# Nanobody design against a Thiomicrorhabdus NlpE domain protein

A tryptophan on a β-strand stands out among the charged and polar side chains of this site on the NlpE N-terminal domain-containing protein from Thiomicrorhabdus. Every structure here, and every gain, loss or neutral effect, is a computational estimate rather than a measurement.

Target: MKKLLLSLAVLPMIFSQAISAKEVSLKFTNLKGMSCYSTAPVGCNSDKVADTKATYFRDAKGNEKLLYQSMEYEAFPSPAEGSASFAAVESNSDKGWAVMELITLDLVNKKVSIVGARSNSIYSKPVYQLFGDIEPVM

Starting nanobody: QVQLQESGGGLVQAGGSLRLSCAASGNIDIIGSMGWYRQAPGKEREFVAAIVSSGSTYYADSVKGRFTISRDNAKNTVYLQMNSLKPEDTAVYYCASGNNDYWGQGTQVTVSS

Here is the predicted structure of the unmutated complex.
């Protein structure tokens, strides 16, 4: 199957070898999990996120990146074949907020996990984890 | 309380231009990642453009070269300059904070042929 042959143990190398960096579109589906709160009430609730696209690409300097929900994530070296990991950190010390989010792709099993934290946000998701599926686009 | 408010939509003839604004207040800061999305009747909401915390910009293929996202940190405002508008650009345009935690109410853009 061509999708398995374009598989995941070589995905970072394929992108590295593809000068001019063809963009690869992925769709994250069935994203659900838990969001946990540190204030009234302390605890966790189930959470669900709408299906959306993510785009893998290489920037002008050749760095591998993921664009997801209008955020840019930097790639980290993958310790396991068939996996890819990305992280984003955004903060503003004057407004007193920070966001940290890790996205891990299991390209063999077509699974995505998203783990994140927000500090000092009055918004309802100070710590969260989501799991879902990866579908190719195209 | 956190708010995003779009403005600048309207009716324009094909080939024309519009500039959308998204003013952020509360704990939302445009120095972080911000994006524009649009939804036409009967269609799914789609990505249009993003400006990330590093200042890099990204565009959907359908608008690349015609639309420009920018920000004014002093005004806590993100802009979408839309040039060479086509009837298929007709939609409600939404701005969103990064990670899509906060959304504006949307502004209608209608491009007549």
């Amino acid at each position: 199957m061509k999708k398995l042959l374009l598989s995941l143990a070589v995905l970072p190398m394929i992108f590295s070898q593809a000068i001019s960096a063809k963009e690869v579109s992925l769709k994250f589906t069935n994203l659900k999990g838990m969001s946990c709160y540190s204030t009234a009430p302390v605890g966790c609730n189930s959470d669900k996120v709408a299906d959306t696209k993510a785009t893998y690409f290489r920037d002008a300097k050749g760095n591998e990146k993921l664009l997801y929900q209008s955020m840019e994530y930097e790639a980290f070296p993958s310790p396991a074949e068939g996996s890819a990991s990305f992280a984003a950190v955004e903060s503003n010390s004057d407004k007193g907020w920070a966001v940290m989010e890790l996205i891990t792709l299991d390209l063999v099993n077509k699974k995505v996990s998203i783990v994140g934290a927000r500090s000092n946000s009055i918004y309802s998701k100070p710590v969260y984890q989501l799991f879902g599926d990866i579908e190719p686009v195209m | 309380q956190v708010q995003l408010q779009e403005s600048g939509g309207g009716l324009v003839q094909a080939g024309g231009s519009l500039r959308l604004s998204c003013a952020a207040s509360g704990n939302i800061d445009i120095i972080g990642s911000m994006g524009w999305y649009r939804q036409a009747p009967g269609k799914e909401r789609e990505f249009v453009a993003a400006i990330v915390s590093s200042g890099s910009t990204y565009y959907a293929d359908s608008v690349k070269g015609r639309f420009t996202i920018s920000r004014d940190n002093a005004k806590n405002t993100v802009y979408l300059q839309m040039n060479s508008l086509k009837p298929e650009d007709t939609a409600v345009y939404y701005c969103a904070s990064g990670n899509n935690d906060y959304w504006g109410q949307g502004t209608q853009v209608t491009v007549s042929s």

Numbering is sequential along each chain and follows no antibody scheme. Initially, CDR1 meets target Trp97 and Glu90, CDR2 lies against Glu72, and CDR3 reaches Gln69, Arg118 and Tyr123. Each round modifies the best design so far, called the reference.

1. When Ile28Tyr is introduced in CDR1, the predicted complex is tighter. Isoleucine only grazes target Lys95, and tyrosine only grazes target Tyr123, so the contacts do not explain the gain. Tyr28 enters the reference.

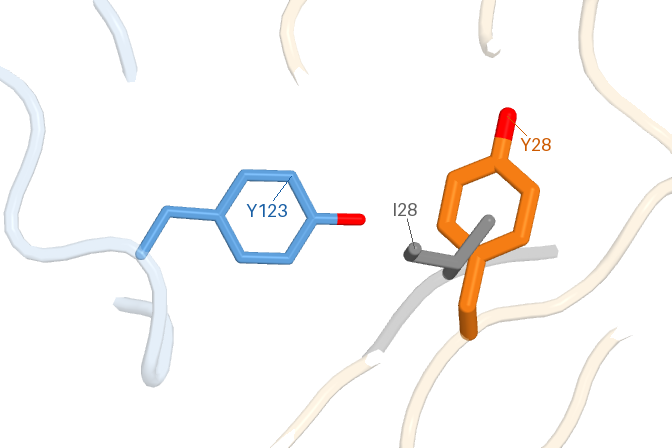
Ile28Tyr beside target Tyr123, with the old side chain gray, the new one orange and the target blue. Here and below, any dashes link polar atoms that lie close in one sampled model; the discussion ignores those that don't recur across predictions.

2. With Asn100Gly in CDR3, predicted binding suffers badly. Asparagine rests against target Gln69, whereas the variant cannot be placed reliably. Glycine removes that side chain and may loosen the loop. Asn100 stays.

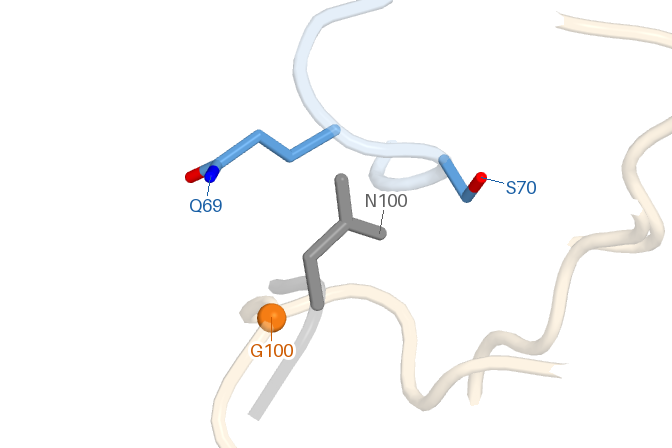
Asn100Gly with target Gln69 and Ser70.

3. Tyr28Lys may leave the binder about as potent as the reference in predicted binding. A light touch on target Tyr123 gives way to packing against Ile122, while binder Lys64 loses its salt bridge to target Glu23. These effects may cancel, and Tyr28 stays.

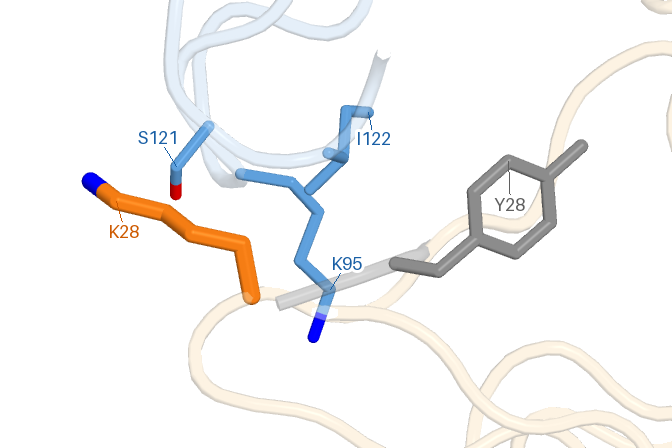
Tyr28Lys with target Lys95, Ser121 and Ile122, the old binder overlaid on the new pose.

4. Gly35Thr in CDR1 and Asp101Tyr in CDR3 are together expected to leave the binder holding far less tightly. In the reference, Gly35 skims target Ser70 and Asp101 forms a salt bridge with target Arg118. The variant has no dependable placement. Crowding or the lost charge could be responsible, and neither change is kept.

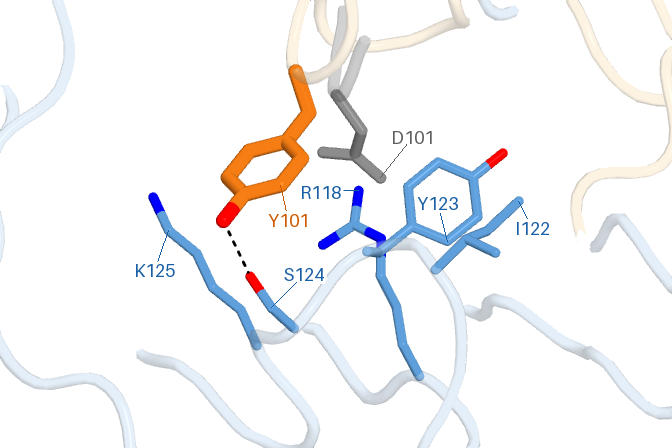
Asp101Tyr with target Arg118 and Ile122 through Lys125.

5. When Ser53Tyr is introduced in CDR2, the modelled complex is tighter. Serine lies against target Glu90; tyrosine also covers Ser91 and hydrogen-bonds to its backbone, so its longer reach plausibly helps. Elsewhere, binder Asp29 gains packing against target Trp97, and binder Asn99 against Arg118. Tyr53 is carried forward.

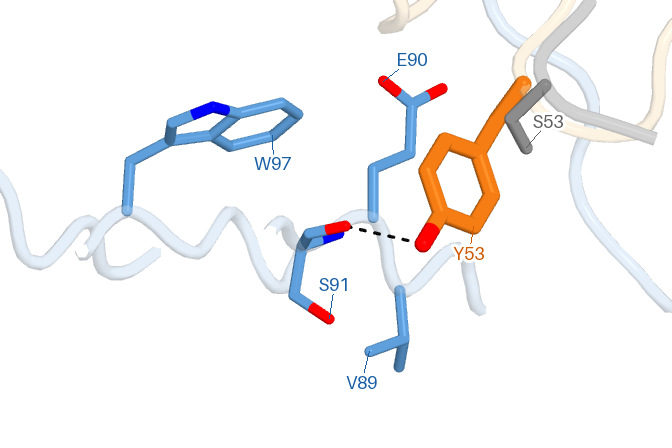
Ser53Tyr with target Val89, Glu90, Ser91 and Trp97.

6. As for Gly32Val in CDR1 paired with Asp101Tyr, computed binding suffers greatly. Glycine brushes target Glu90 and Trp97; valine presses on Trp97, while binder Asp29 loses its packing there. Tyr101 leans on target Arg118 without the salt bridge. Asp101Tyr now features in two large losses, which casts suspicion on it without isolating it. Both changes are dropped.

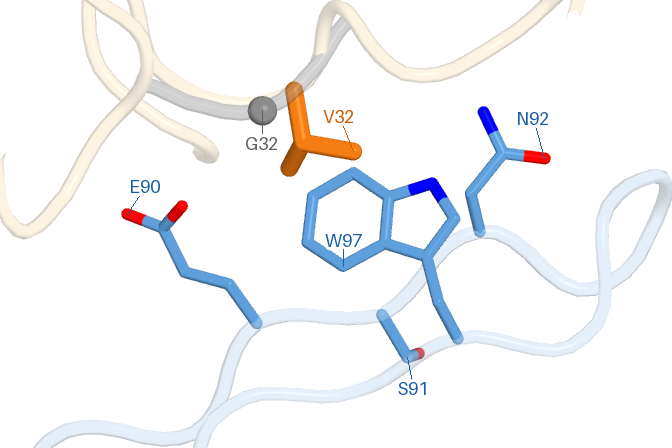
Gly32Val with target Glu90, Ser91, Asn92 and Trp97.

7. Asn100Asp is predicted to render the binder less potent at binding than the reference. Both side chains sit against target Gln69, and binder Asn99 even gains a hydrogen bond to it, so the contacts leave the loss unexplained. Given the glycine result, the neutral amide seems preferred. Asn100 stays.

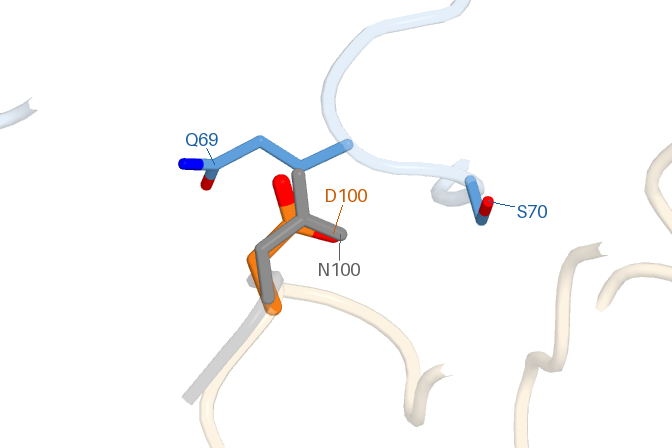
Asn100Asp with target Gln69 and Ser70.

8. Probably, going by the prediction, Tyr58Arg in CDR2 leaves binding much weaker. Tyrosine nestles against target Phe57, Leu67 and Glu72 and hydrogen-bonds to the last. The variant finds no trustworthy pose, perhaps because a flexible, charged chain cannot replace a ring on this partly hydrophobic patch. Tyr58 remains.

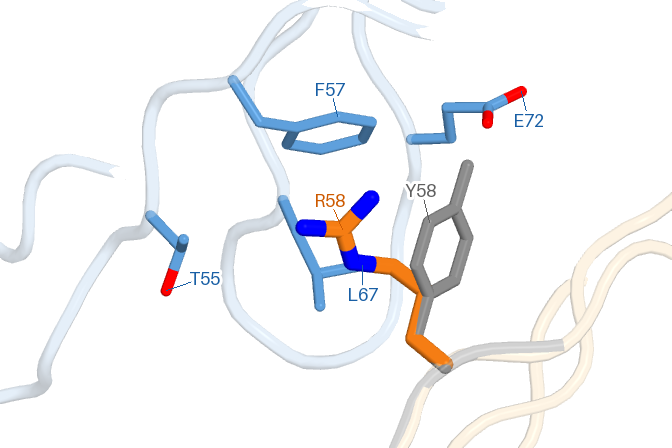
Tyr58Arg overlaid on the earlier pose, with target Thr55, Phe57, Leu67 and Glu72.

9. When Ser33Arg is introduced in CDR1, the predicted complex is far weaker. Serine lies against target Met71 and hydrogen-bonds to Glu90 and the Ser70 backbone. The variant docks differently, its arginine meeting the target's Tyr37, Ala40, Pro41 and Asp47. Arginine is likely too large for the original niche. Ser33 stays.

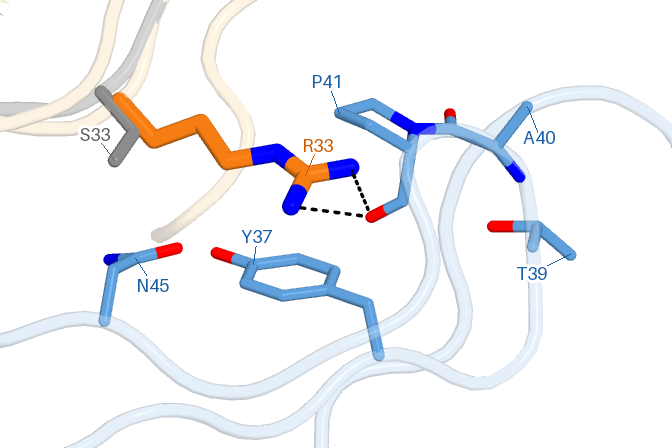
Ser33Arg with target Tyr37, Ala40 and Pro41, the old binder overlaid on the new pose.

10. With Tyr28Phe and Asp29Val together in CDR1, modelled binding suffers severely. Tyr28 has no consistent partner in this reference, and phenylalanine merely brushes target Lys95 and Trp97. Asp29 packs against both and hydrogen-bonds to target Asn92 and Trp97, whereas valine scarcely reaches Trp97. The lost polar bonds are a plausible cause, though the pair cannot establish it. Neither change is kept.

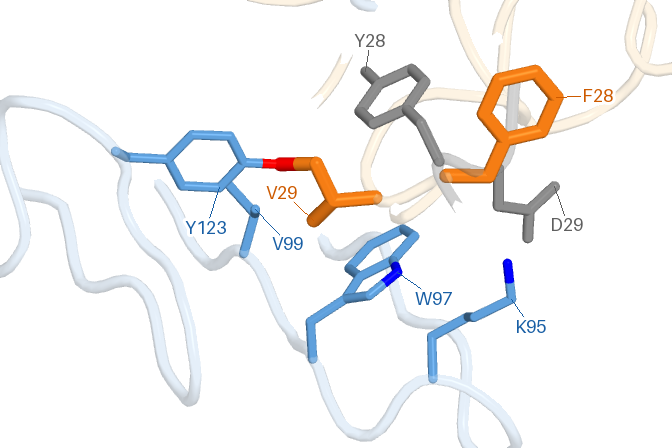
Tyr28Phe and Asp29Val with target Lys95, Trp97, Val99 and Tyr123, the old binder overlaid on the new pose.

11. Asp29Ile alone is computed to render the binder far less potent at binding. Isoleucine only skims target Lys95 and Trp97, and its side chain cannot make aspartate's hydrogen bonds to Asn92 and Trp97. This suggests that the position needs a polar acceptor, even beside an aromatic ring. Asp29 remains.

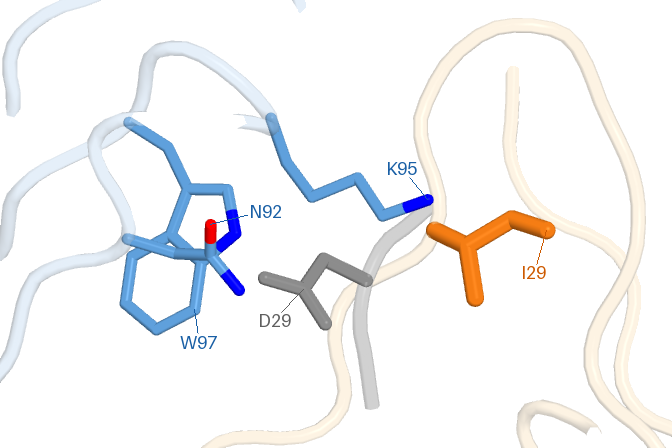
Asp29Ile with target Asn92, Lys95 and Trp97.

12. Met34Val in CDR1 and Asp101Glu in CDR3 are expected to leave the binder holding more tightly. Either residue at position 34 just grazes target Ser70. Binder Glu101 preserves the salt bridge to target Arg118, adds packing against Tyr123 and Ser124, and hydrogen-bonds to Ser124's side chain and backbone. Binder Tyr28 and Ile31 gain packing against target Ile122 and Trp97 respectively, and the binder's Gly32 backbone bonds to target Tyr123, although binder Asn99 stops packing against Arg118. Glutamate's extra length may explain the gain, but neither change is tested alone. Both enter the reference.

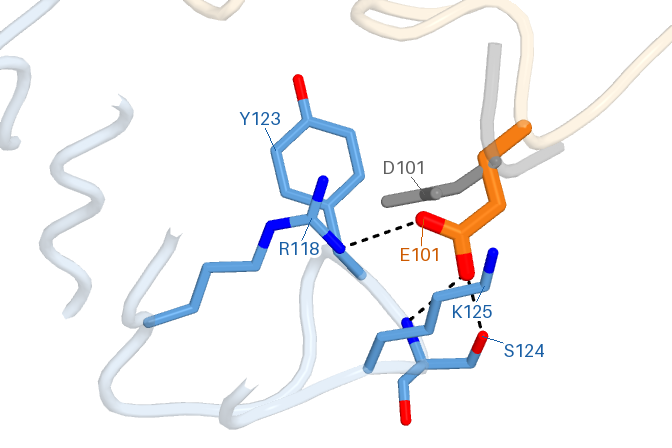
Asp101Glu with target Arg118, Tyr123, Ser124 and Lys125.

13. When Val52Leu is introduced in CDR2, the computed complex is much weaker. Valine fits against target Met71 and Glu72, while the leucine variant cannot be positioned with confidence. There may be no room for the longer side chain. Val52 stays.

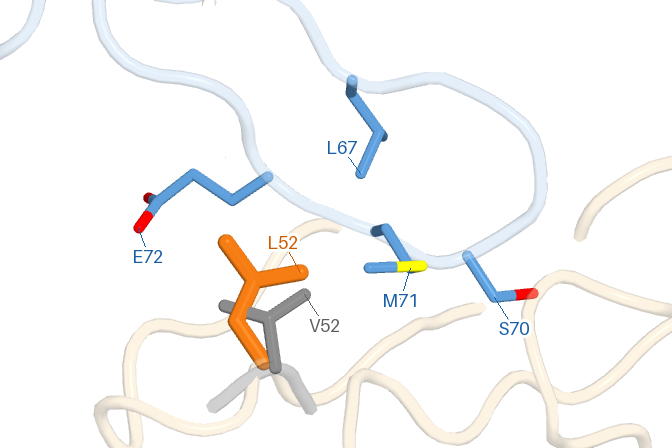
Val52Leu overlaid on the earlier pose, with target Leu67, Ser70, Met71 and Glu72.

14. As for Ile31Leu in CDR1, predicted binding suffers heavily. Both isomers lie against target Trp97, but binder Tyr28 leaves target Ile122, and hydrogen bonds from binder Gly32 to Tyr123 and binder Ser33 to Ser70 disappear. New contacts with target Glu90, Tyr128 and Arg118 apparently do not compensate. The altered branching may shift the loop. Ile31 remains.

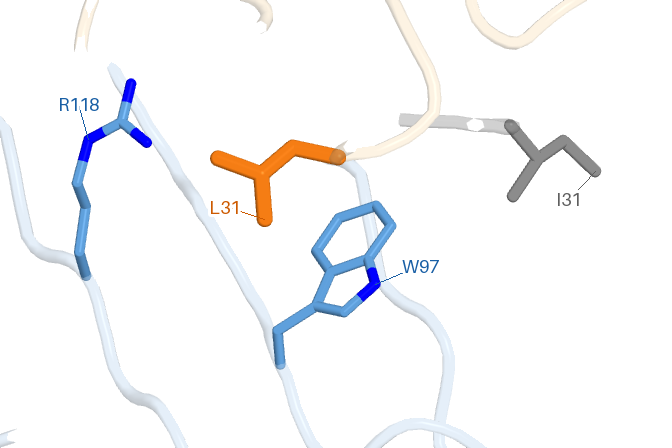
Ile31Leu with target Trp97 and Arg118, the old binder overlaid on the new pose.

15. Gly98Pro and Asn99Gly in CDR3 may render the binder much less potent in modelled binding. Gly98 lightly touches target Gln69, Met71 and Tyr123, while proline settles against Met71 and Glu90. Gly99 keeps the backbone bond to target Gln69 but loses asparagine's Met71 packing and its hydrogen bonds to the target's Tyr73, Glu101 and Arg118. CDR1 contacts also rearrange. Either lost bonds or a reshaped loop could be responsible, and both changes are dropped.

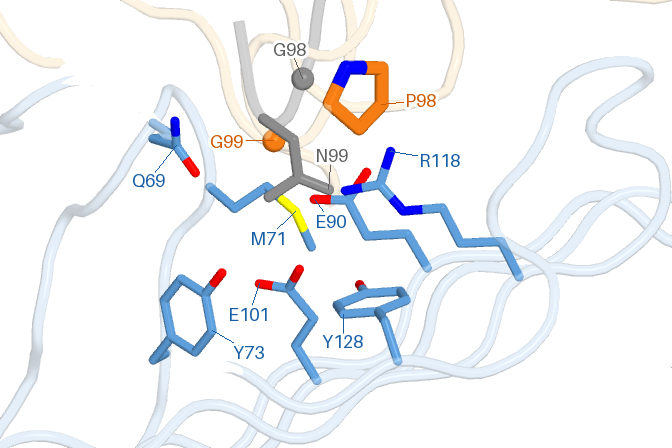
Gly98Pro and Asn99Gly with target Gln69, Met71, Tyr73, Glu90, Glu101, Arg118 and Tyr128.

16. Probably, Glu101Gly in the binder's CDR3 leaves binding far weaker, as computed. It removes the side chain that bridges to target Arg118 and engages Tyr123 and Ser124, and no reliable pose emerges. The acid appears to be an anchor and is retained.

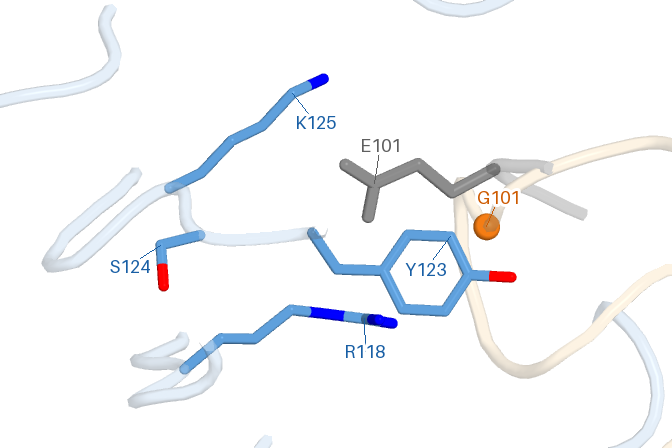
Binder Glu101Gly with target Arg118, Tyr123, Ser124 and Lys125.

The best design comes from round 12 and carries Ile28Tyr, Met34Val, Ser53Tyr and Asp101Glu. It is predicted to bind far better than the start, with a confidently modelled interface.

Final nanobody: QVQLQESGGGLVQAGGSLRLSCAASGNYDIIGSVGWYRQAPGKEREFVAAIVYSGSTYYADSVKGRFTISRDNAKNTVYLQMNSLKPEDTAVYYCASGNNEYWGQGTQVTVSS

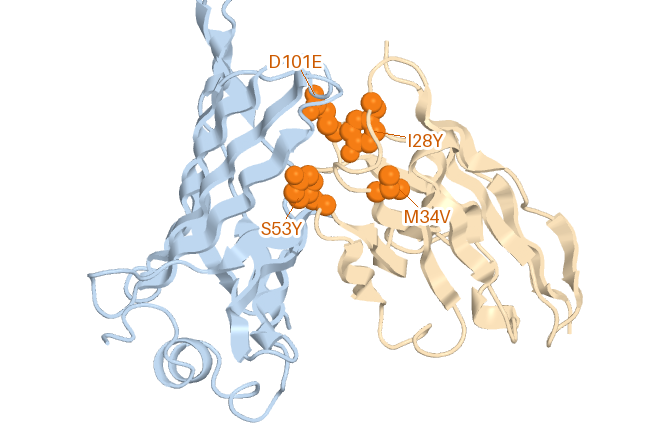
The final complex, target pale blue and binder pale orange, with side chains that differ from the start as orange spheres.

The predictions favor acids at binder positions 29 and 101: aspartate for target Asn92 and Trp97, and glutamate, tested alongside Val34, for Arg118 and Ser124. They favor tyrosines at 53, against target Glu90 and Ser91, and at 58, against Phe57, Leu67 and Glu72. Position 28 takes tyrosine or lysine about equally. Binder Asn99 and Asn100 supply neutral amides around target Gln69, while Ile31, Ser33 and Val52 appear to need their particular size and shape. The predictions argue against removing either acid, placing arginine at 33 or 58, putting glycine or aspartate at 100, or treating leucine as a harmless substitute at 31 or 52.